Interviewer: The target is the CRISPR type III-B/RAMP module-associated protein Cmr5 from an unclassified Paenibacillus.

Target sequence: MNSLEQQYAVKVLSCMNEVLNNEEKFMVDYGRLCHKFPYMVLTNGLRLTVAFYQGKGKKDKAYSIFIKDLGEVLDLTAWNEMMNKGVGPADYRMLTMRSLKAAAWFKRYAQTILQVDSDDDSTISTPELKDLQAPRATDGGA

Starting binder sequence: SLTISELIQKVIDALEAGDTDEAAKVLKMLIKKYNAEKGGMKNKKLVQRIKNMINVRASVLKEMQ

Backbone model:
């Protein structure tokens, strides 16, 4: 495990510590969002995914806390500053890669600590995910 | 003597403080008291999550050495 991965592993553990200080429903909802986030990024890109979580977060604490926690793990002052037009394509791709690496730790701990499993949850196959499944030409990879 | 709920909070507080040794010590007390009192289903999941957290934290810290 390299130094960056070690930083994410430790910082995400701190996030999980605070999650344990909540009610059962919140822990389950937060865990589901940990699994959902990387899938949405891979299908719709980082910008749309963060905007979706921030929008939902206005009425659902699990969304707002997850996206805030991820930003803190990435040492972001604000998501909007990192996703404005002034950020070049290479910086945006790097932020996307960093976000996916950090989110993998969130997903791992949602399963191993919170015992929230994506296999027993239909979030991946929800109508929302199916509606977002249209091919995205801009992901740059195969 | 501390209740199961009070022991749960003490473990969480120790983890937030980064005091892994204290967290492990209190967890042992929590597990013993939970088993002796046949804790309810509500507490069972949380106690297991706390155990998982402590084990994962110890593994991560060991890999950093």

Designer: The structures here are computed, so every effect on binding is a prediction, not a measurement.

Interviewer: Is Glu16→Tyr, in the binder's first helix, a neutral change for binding?

Designer: Yes, it is predicted to be about neutral. Glutamate sits near the target's Glu18, a like charge. Tyrosine removes that pairing but only grazes the target's Asn17, so it seems to offer little. The starting design remains the current lead.

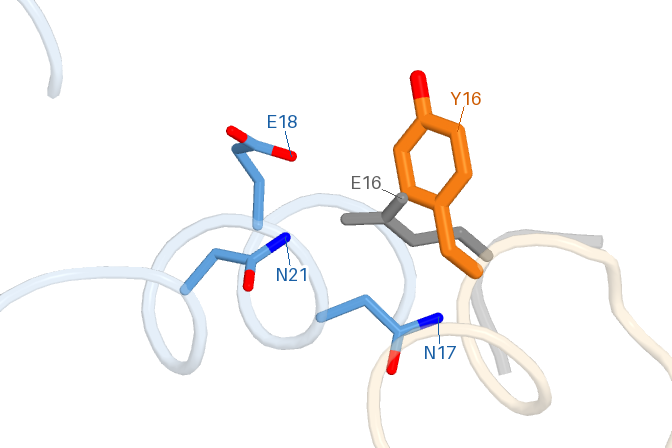
Glu16→Tyr near target Asn17, Glu18 and Asn21, with the old side chain gray, the new one orange and target residues blue. Throughout, dashed lines are the polar contacts of just the one model drawn; the text goes by what most predictions agree on, which may be fewer bonds.

Interviewer: How does Glu63→Lys, late in the third helix, affect binding strength?

Designer: Predicted strength falls sharply. Glutamate only brushes the target's Gln6, yet with lysine the binder has no reliable placement. Charge reversal may matter, but that faint contact doesn't explain the loss.

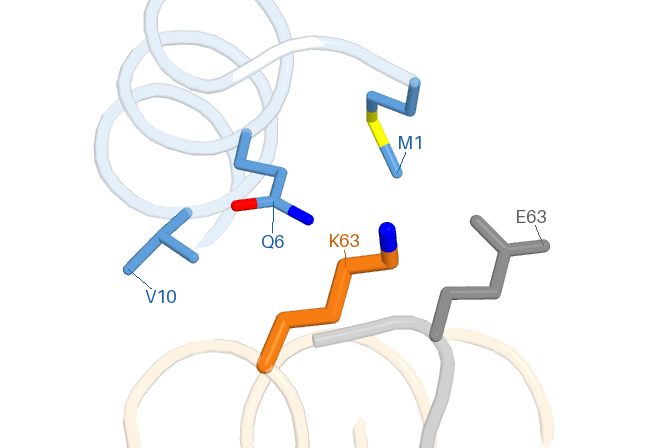
Glu63→Lys, overlaid on the earlier pose, with target Met1, Gln6 and Val10.

Interviewer: Should I expect Arg49→Met, in the same helix, to boost binding?

Designer: No, expect a steep decline. Arginine lies against the target's Leu20, Met27 and Leu114, forms a salt bridge with Glu24 and hydrogen-bonds to the Leu114 backbone. Methionine can supply neither polar interaction, which may be why no dependable pose emerges.

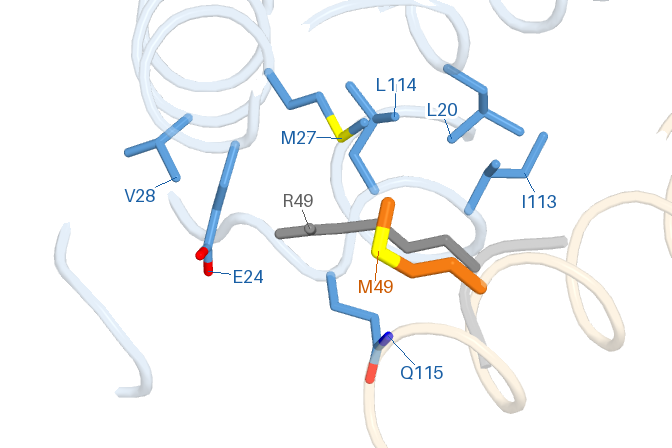
Arg49→Met with target Leu20, Glu24, Met27 and Leu114.

Interviewer: Would you rate Met29→Gln + Met53→Phe as positive, negative or null for affinity?

Designer: Strongly positive, by prediction, and this becomes the current lead. Position 29, in the second helix, makes no lasting target contact with either residue. At 53, in the third, phenylalanine keeps the target's Asn17, Leu20 and Ile113 while trading Met16 for Leu13. The binder shifts, bringing its Ile4 to the target's Asn21 and its Tyr34 to Asn22. An aromatic ring plausibly suits this largely hydrophobic patch, but the changes come together, so neither earns sole credit.

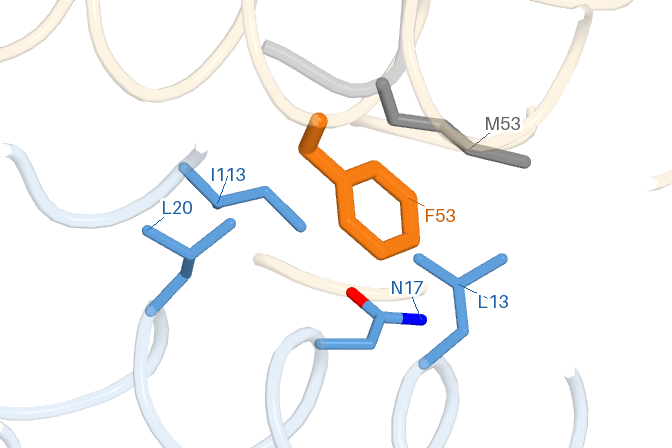
Met53→Phe in the new pose, with target Leu13, Asn17, Leu20 and Ile113.

Interviewer: What is the expected outcome of Lys42→Gly, in the loop before the third helix?

Designer: Probably much weaker binding. Neither residue holds a steady target contact, but the binder's Met41 loses the target's Met27, and its Tyr34 stops resting against Asn22. Glycine may make the loop too flexible to position its neighbors.

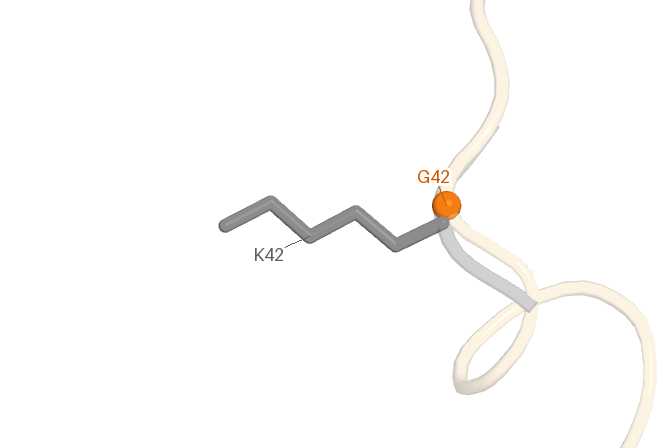
Lys42→Gly, with no target residue close enough to draw.

Interviewer: Does the Met41→Gly variant bind more or less avidly than the current lead?

Designer: Far less avidly, in the prediction. This loop methionine rests against the target's Glu24 and Met27, and glycine has no side chain to replace it. The binder moves, and its Ile4 and Tyr34 lose their hold on the target's Asn21 and Asn22.

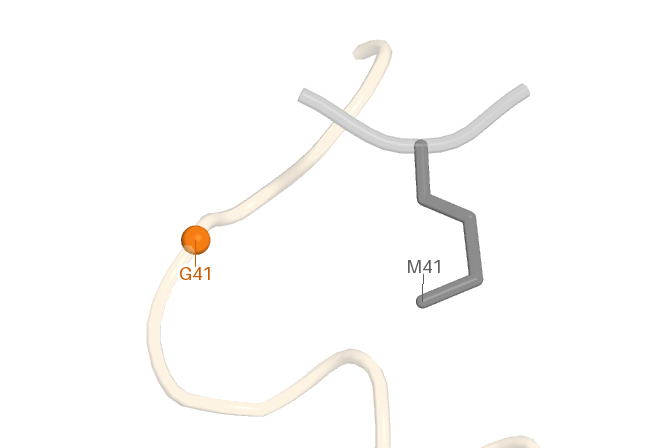
Met41→Gly, with no target residue near enough to show.

Interviewer: Is Asn52→His, in the third helix, neutral?

Designer: No, it is predicted to be very detrimental. Asparagine nestles against the target's Ile113 and hydrogen-bonds to the backbone of Thr112 and Ile113. With histidine the binding mode becomes uncertain, perhaps because a bulkier ring cannot match that geometry.

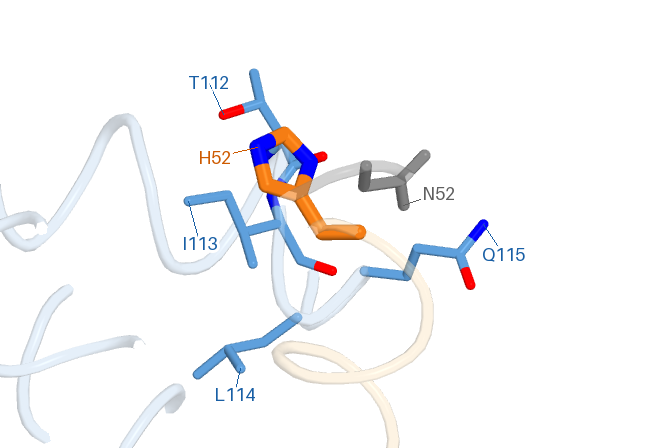
Asn52→His, overlaid on the earlier pose, with target Thr112, Ile113 and Leu114.

Interviewer: What impact does Phe53→Leu + Arg57→Lys have?

Designer: Computed binding strength drops greatly. Leucine touches the same target residues as phenylalanine, and lysine, a helical turn along, meets the target's Leu13 as arginine does. Still, the binder shifts and loses its Ile4 and Tyr34 contacts. Leucine may fill the patch less well, though this step cannot separate the changes.

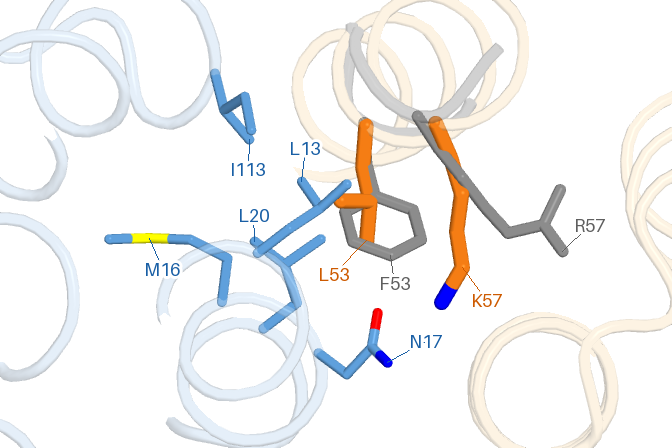
Phe53→Leu + Arg57→Lys with target Leu13, Asn17, Leu20 and Ile113.

Interviewer: Is Met41→Arg + Arg49→Leu likely to boost binding?

Designer: No, a large decline is expected, and no convincing pose forms. The loop loses the methionine that meets the target's Glu24 and Met27, while leucine at 49 cannot bond to Glu24 or the Leu114 backbone. An arginine at 41 apparently doesn't compensate, and either change could be responsible.

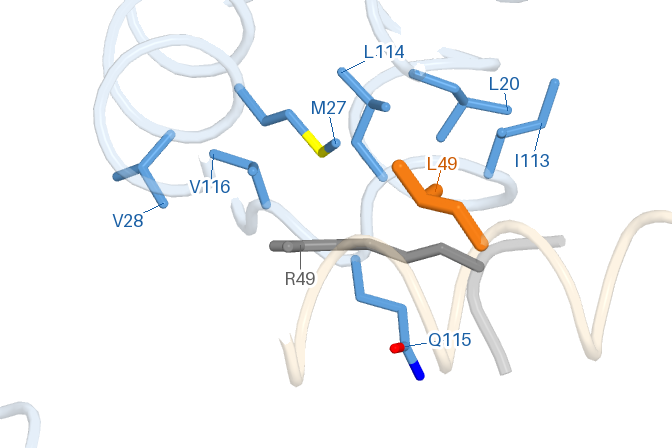
Arg49→Leu, overlaid on the earlier pose, with target Leu20, Met27 and Leu114.

Interviewer: How would you rate Glu63→Ile for affinity?

Designer: Most likely strongly negative. In the current lead, glutamate lies against the target's Met1, whereas isoleucine just skims Gln6. Since an uncharged replacement also suffers, losing the glutamate may matter more than adding a positive charge.

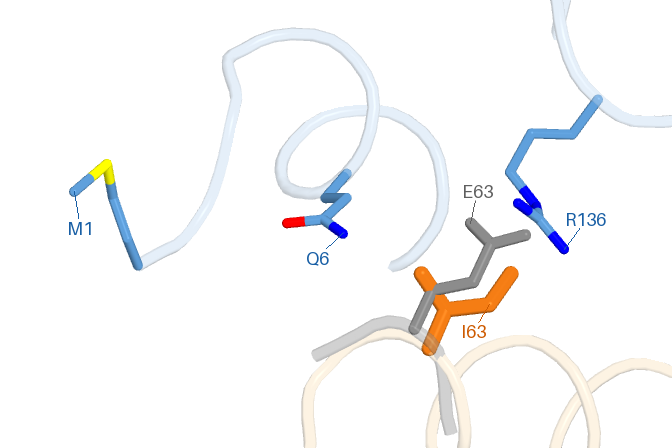
Glu63→Ile with target Met1, Gln6 and Arg136.

Interviewer: What outcome is expected from Met41→Asn?

Designer: Probably greatly diminished binding. Asparagine, shorter and polar, doesn't maintain methionine's contact with the target's Glu24 and Met27. The binder's Leu46 reaches Met27 as the pose moves, but its Ile4 and Tyr34 contacts go. Together with glycine, this suggests the loop benefits from a long nonpolar side chain.

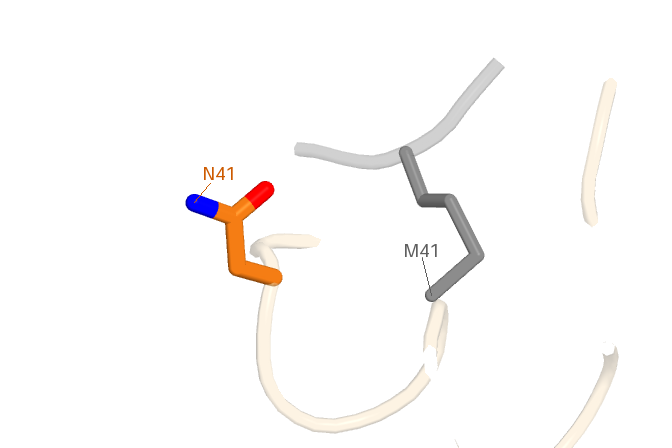
Met41→Asn, with no target residue within drawing range.

Interviewer: Does Met64→Leu, near the binder's C-terminus, bind more or less avidly?

Designer: Much less avidly, as modeled. Methionine sits against the target's Gln6 and Val10, which leucine hardly reaches. The binder repositions, again giving up its Ile4 and Tyr34 contacts. Methionine's longer, flexible chain may bridge the gap better.

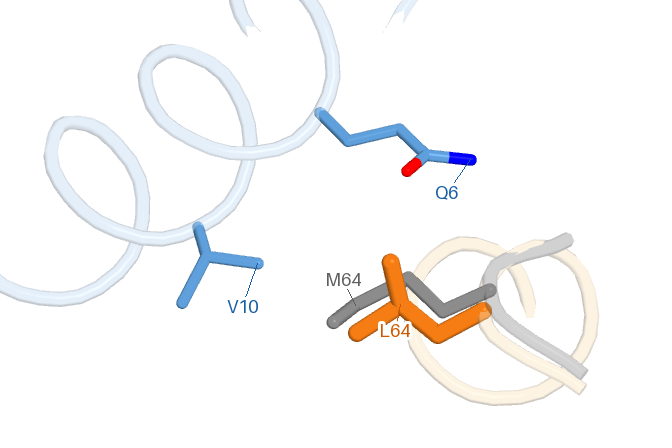
Met64→Leu with target Gln6 and Val10.

Interviewer: Is Ile8→Leu, in the first helix, a neutral swap?

Designer: No, it is predicted to do substantial harm. Isoleucine fits against the target's Leu20, while leucine only grazes Leu20 and Asn17. The binder's Tyr34 and Lys38 also lose contacts along the target's Asn22 to Glu24. The two side chains are the same size, so branching probably matters.

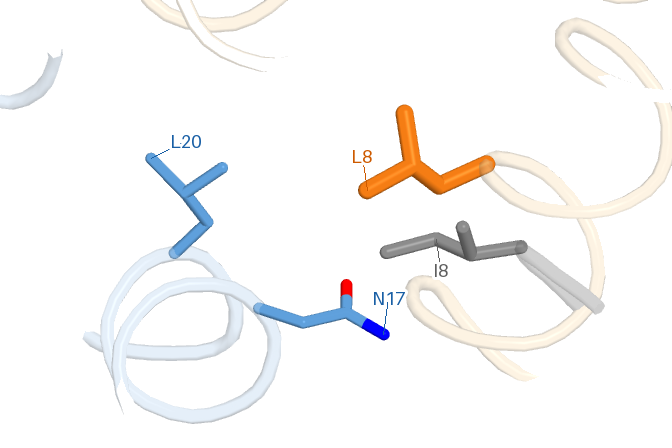
Ile8→Leu with target Asn17 and Leu20.

Interviewer: What does Lys42→Gly + Phe53→Met do to binding strength?

Designer: Predicted strength decreases greatly. Glycine makes no stable target contact, and methionine covers phenylalanine's patch plus the target's Met16. The pose shifts, and the Ile4 and Tyr34 contacts vanish. Because Lys42→Gly is already very damaging alone, this step says little about position 53.

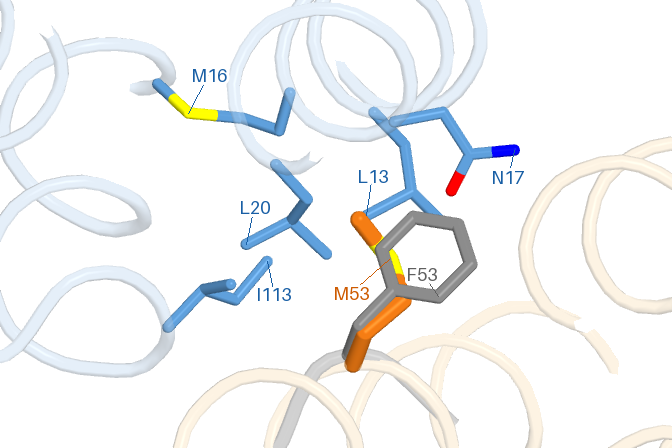
Phe53→Met with target Leu13, Met16, Asn17, Leu20 and Ile113.

Interviewer: Should Gln48→Glu, in the third helix, boost binding?

Designer: No, expect little change. Glutamate turns a glancing contact with the target's Gln115 into a hydrogen bond. However, the binder's Lys45 loses its salt bridge to Glu24, and its Asn52 loses the bond to the Ile113 backbone. Gain and losses may cancel, and the current lead stays.

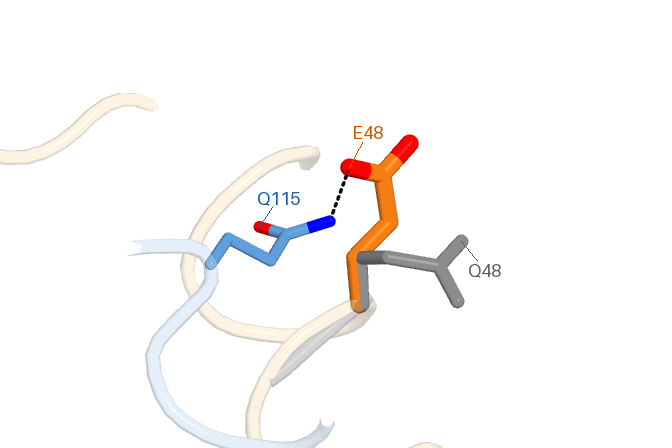
Gln48→Glu with target Gln115.

Interviewer: Is Glu63→Arg positive, negative or null?

Designer: Heavily negative, by prediction. Glutamate's contact with the target's Met1 gives way to no trustworthy pose at all, echoing lysine. Every replacement tried here removes the negative charge, which may be the common cause, though the contacts show no charged partner.

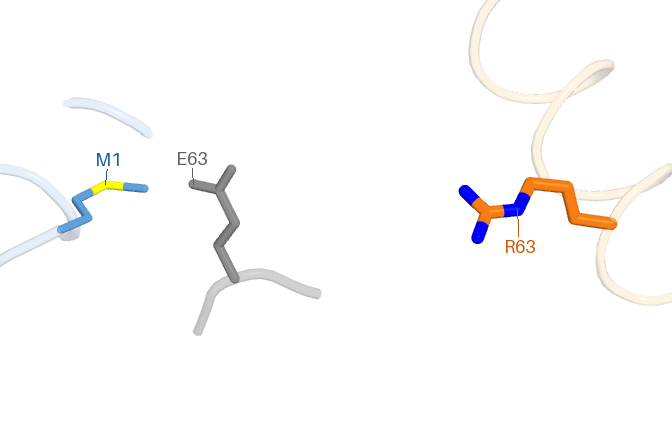
Glu63→Arg, overlaid on the earlier pose, with target Met1.

Interviewer: What is the expected outcome of Arg49→Gln?

Designer: Probably far weaker binding, with no well-defined placement. Glutamine can hydrogen-bond, but it is shorter than arginine and cannot form the salt bridge to the target's Glu24. Spanning Glu24, Met27 and Leu114 seems to take both length and charge.

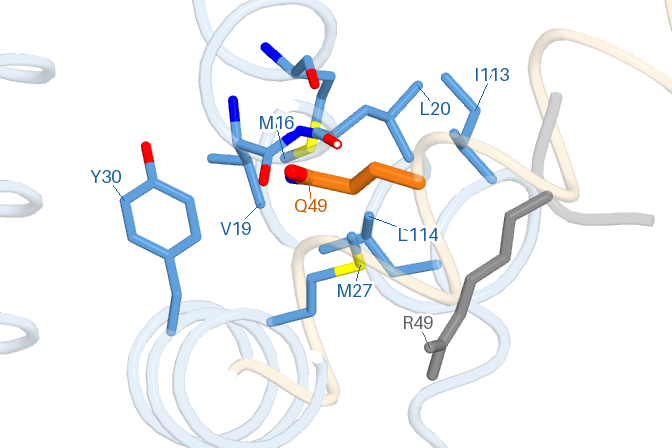
Arg49→Gln with target Leu20, Met27, Ile113 and Leu114.

Interviewer: Does Arg57→Leu bind more or less avidly than the current lead?

Designer: More avidly, according to the prediction, and it becomes the current lead. Arginine leans on the target's Leu13, which leucine scarcely touches, so direct packing doesn't explain the gain. The binder shifts: its Ser5 backbone hydrogen-bonds to the target's Asn17, its Ile8 settles against Asn17, and its Gln9 bonds to Ser14. The Ile4 and Tyr34 contacts go, so they are evidently dispensable. Removing a long, charged side chain may let the first helix seat better.

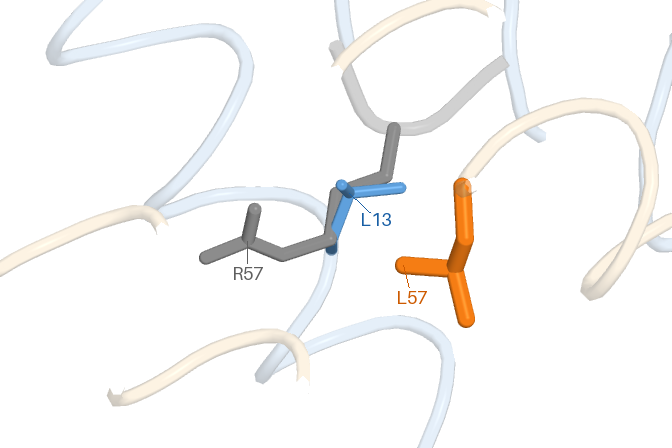
Arg57→Leu in the new pose, with target Leu13.

Interviewer: Is Ile12→Val + Val60→Phe neutral for binding?

Designer: Yes, roughly neutral as predicted, so it isn't kept. Valine at 12, in the first helix, retains the target's Leu13 and Ser14 and adds Val10. At 60, in the third, phenylalanine replaces light touches with packing against the target's Met1, Gln6, Ala9, Val10 and Leu13. The binder's Leu15 loses Val10, however, and the broader contact brings no clear benefit.

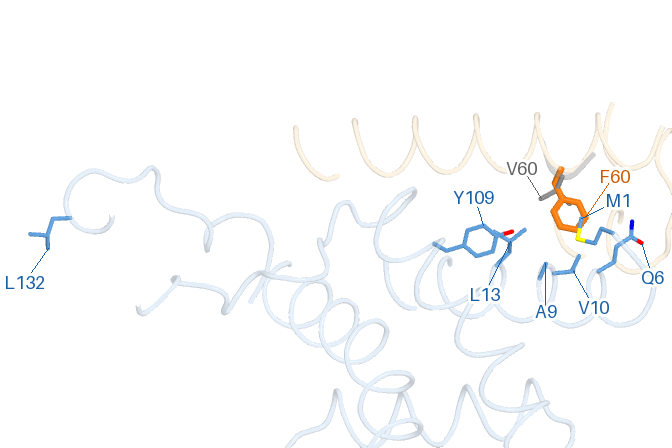
Val60→Phe with target Met1, Gln6, Ala9, Val10 and Leu13.

Interviewer: Which design is best overall?

Designer: The one carrying Met29→Gln + Met53→Phe + Arg57→Leu. It has a confidently modeled interface and is predicted to bind far better than the start.

Final binder sequence: SLTISELIQKVIDALEAGDTDEAAKVLKQLIKKYNAEKGGMKNKKLVQRIKNFINVLASVLKEMQ

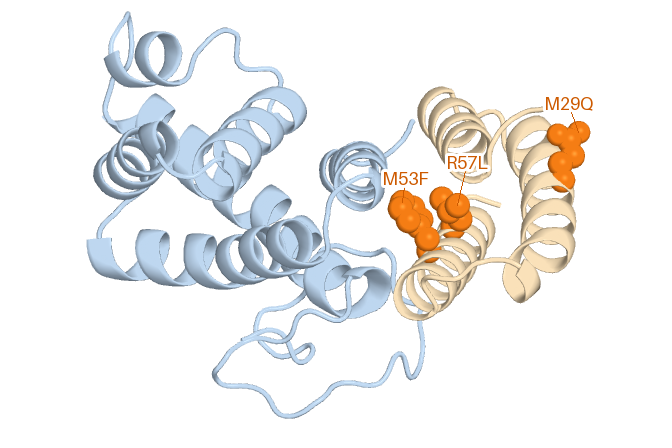
The final complex, with the target pale blue, the binder pale orange and side chains differing from the start as orange spheres.

Interviewer: What does this target want from a binder?

Designer: The predictions favor hydrophobic cover from the third helix, with Phe53 over the target's Leu13, Met16, Leu20 and Ile113, and Val56 on Tyr109 and Ile113. Phenylalanine's own share of the gain is never isolated. Beside that patch they favor precise polar partners: Arg49 for the target's Glu24 and Leu114 backbone, supported by Lys45 at Glu24, and a compact Asn52 for the Ile113 backbone. At 57, leucine is preferred to arginine.

Along the first helix, the binder's Ile8, Ile12 and Leu15 lie against the target's Asn17, Leu13 and Val10, while Ser5 and Gln9 supply hydrogen bonds.

The predictions argue against shortening or neutralizing Arg49, enlarging Asn52, putting glycine in the loop at 41 or 42, and swapping Ile8 for leucine. Replacing Met41, Glu63 or Met64 is also costly in the earlier poses, although none is a main contact in the final one. Extra contacts alone, as at 48 and 60, bring no predicted gain when others are lost alongside them.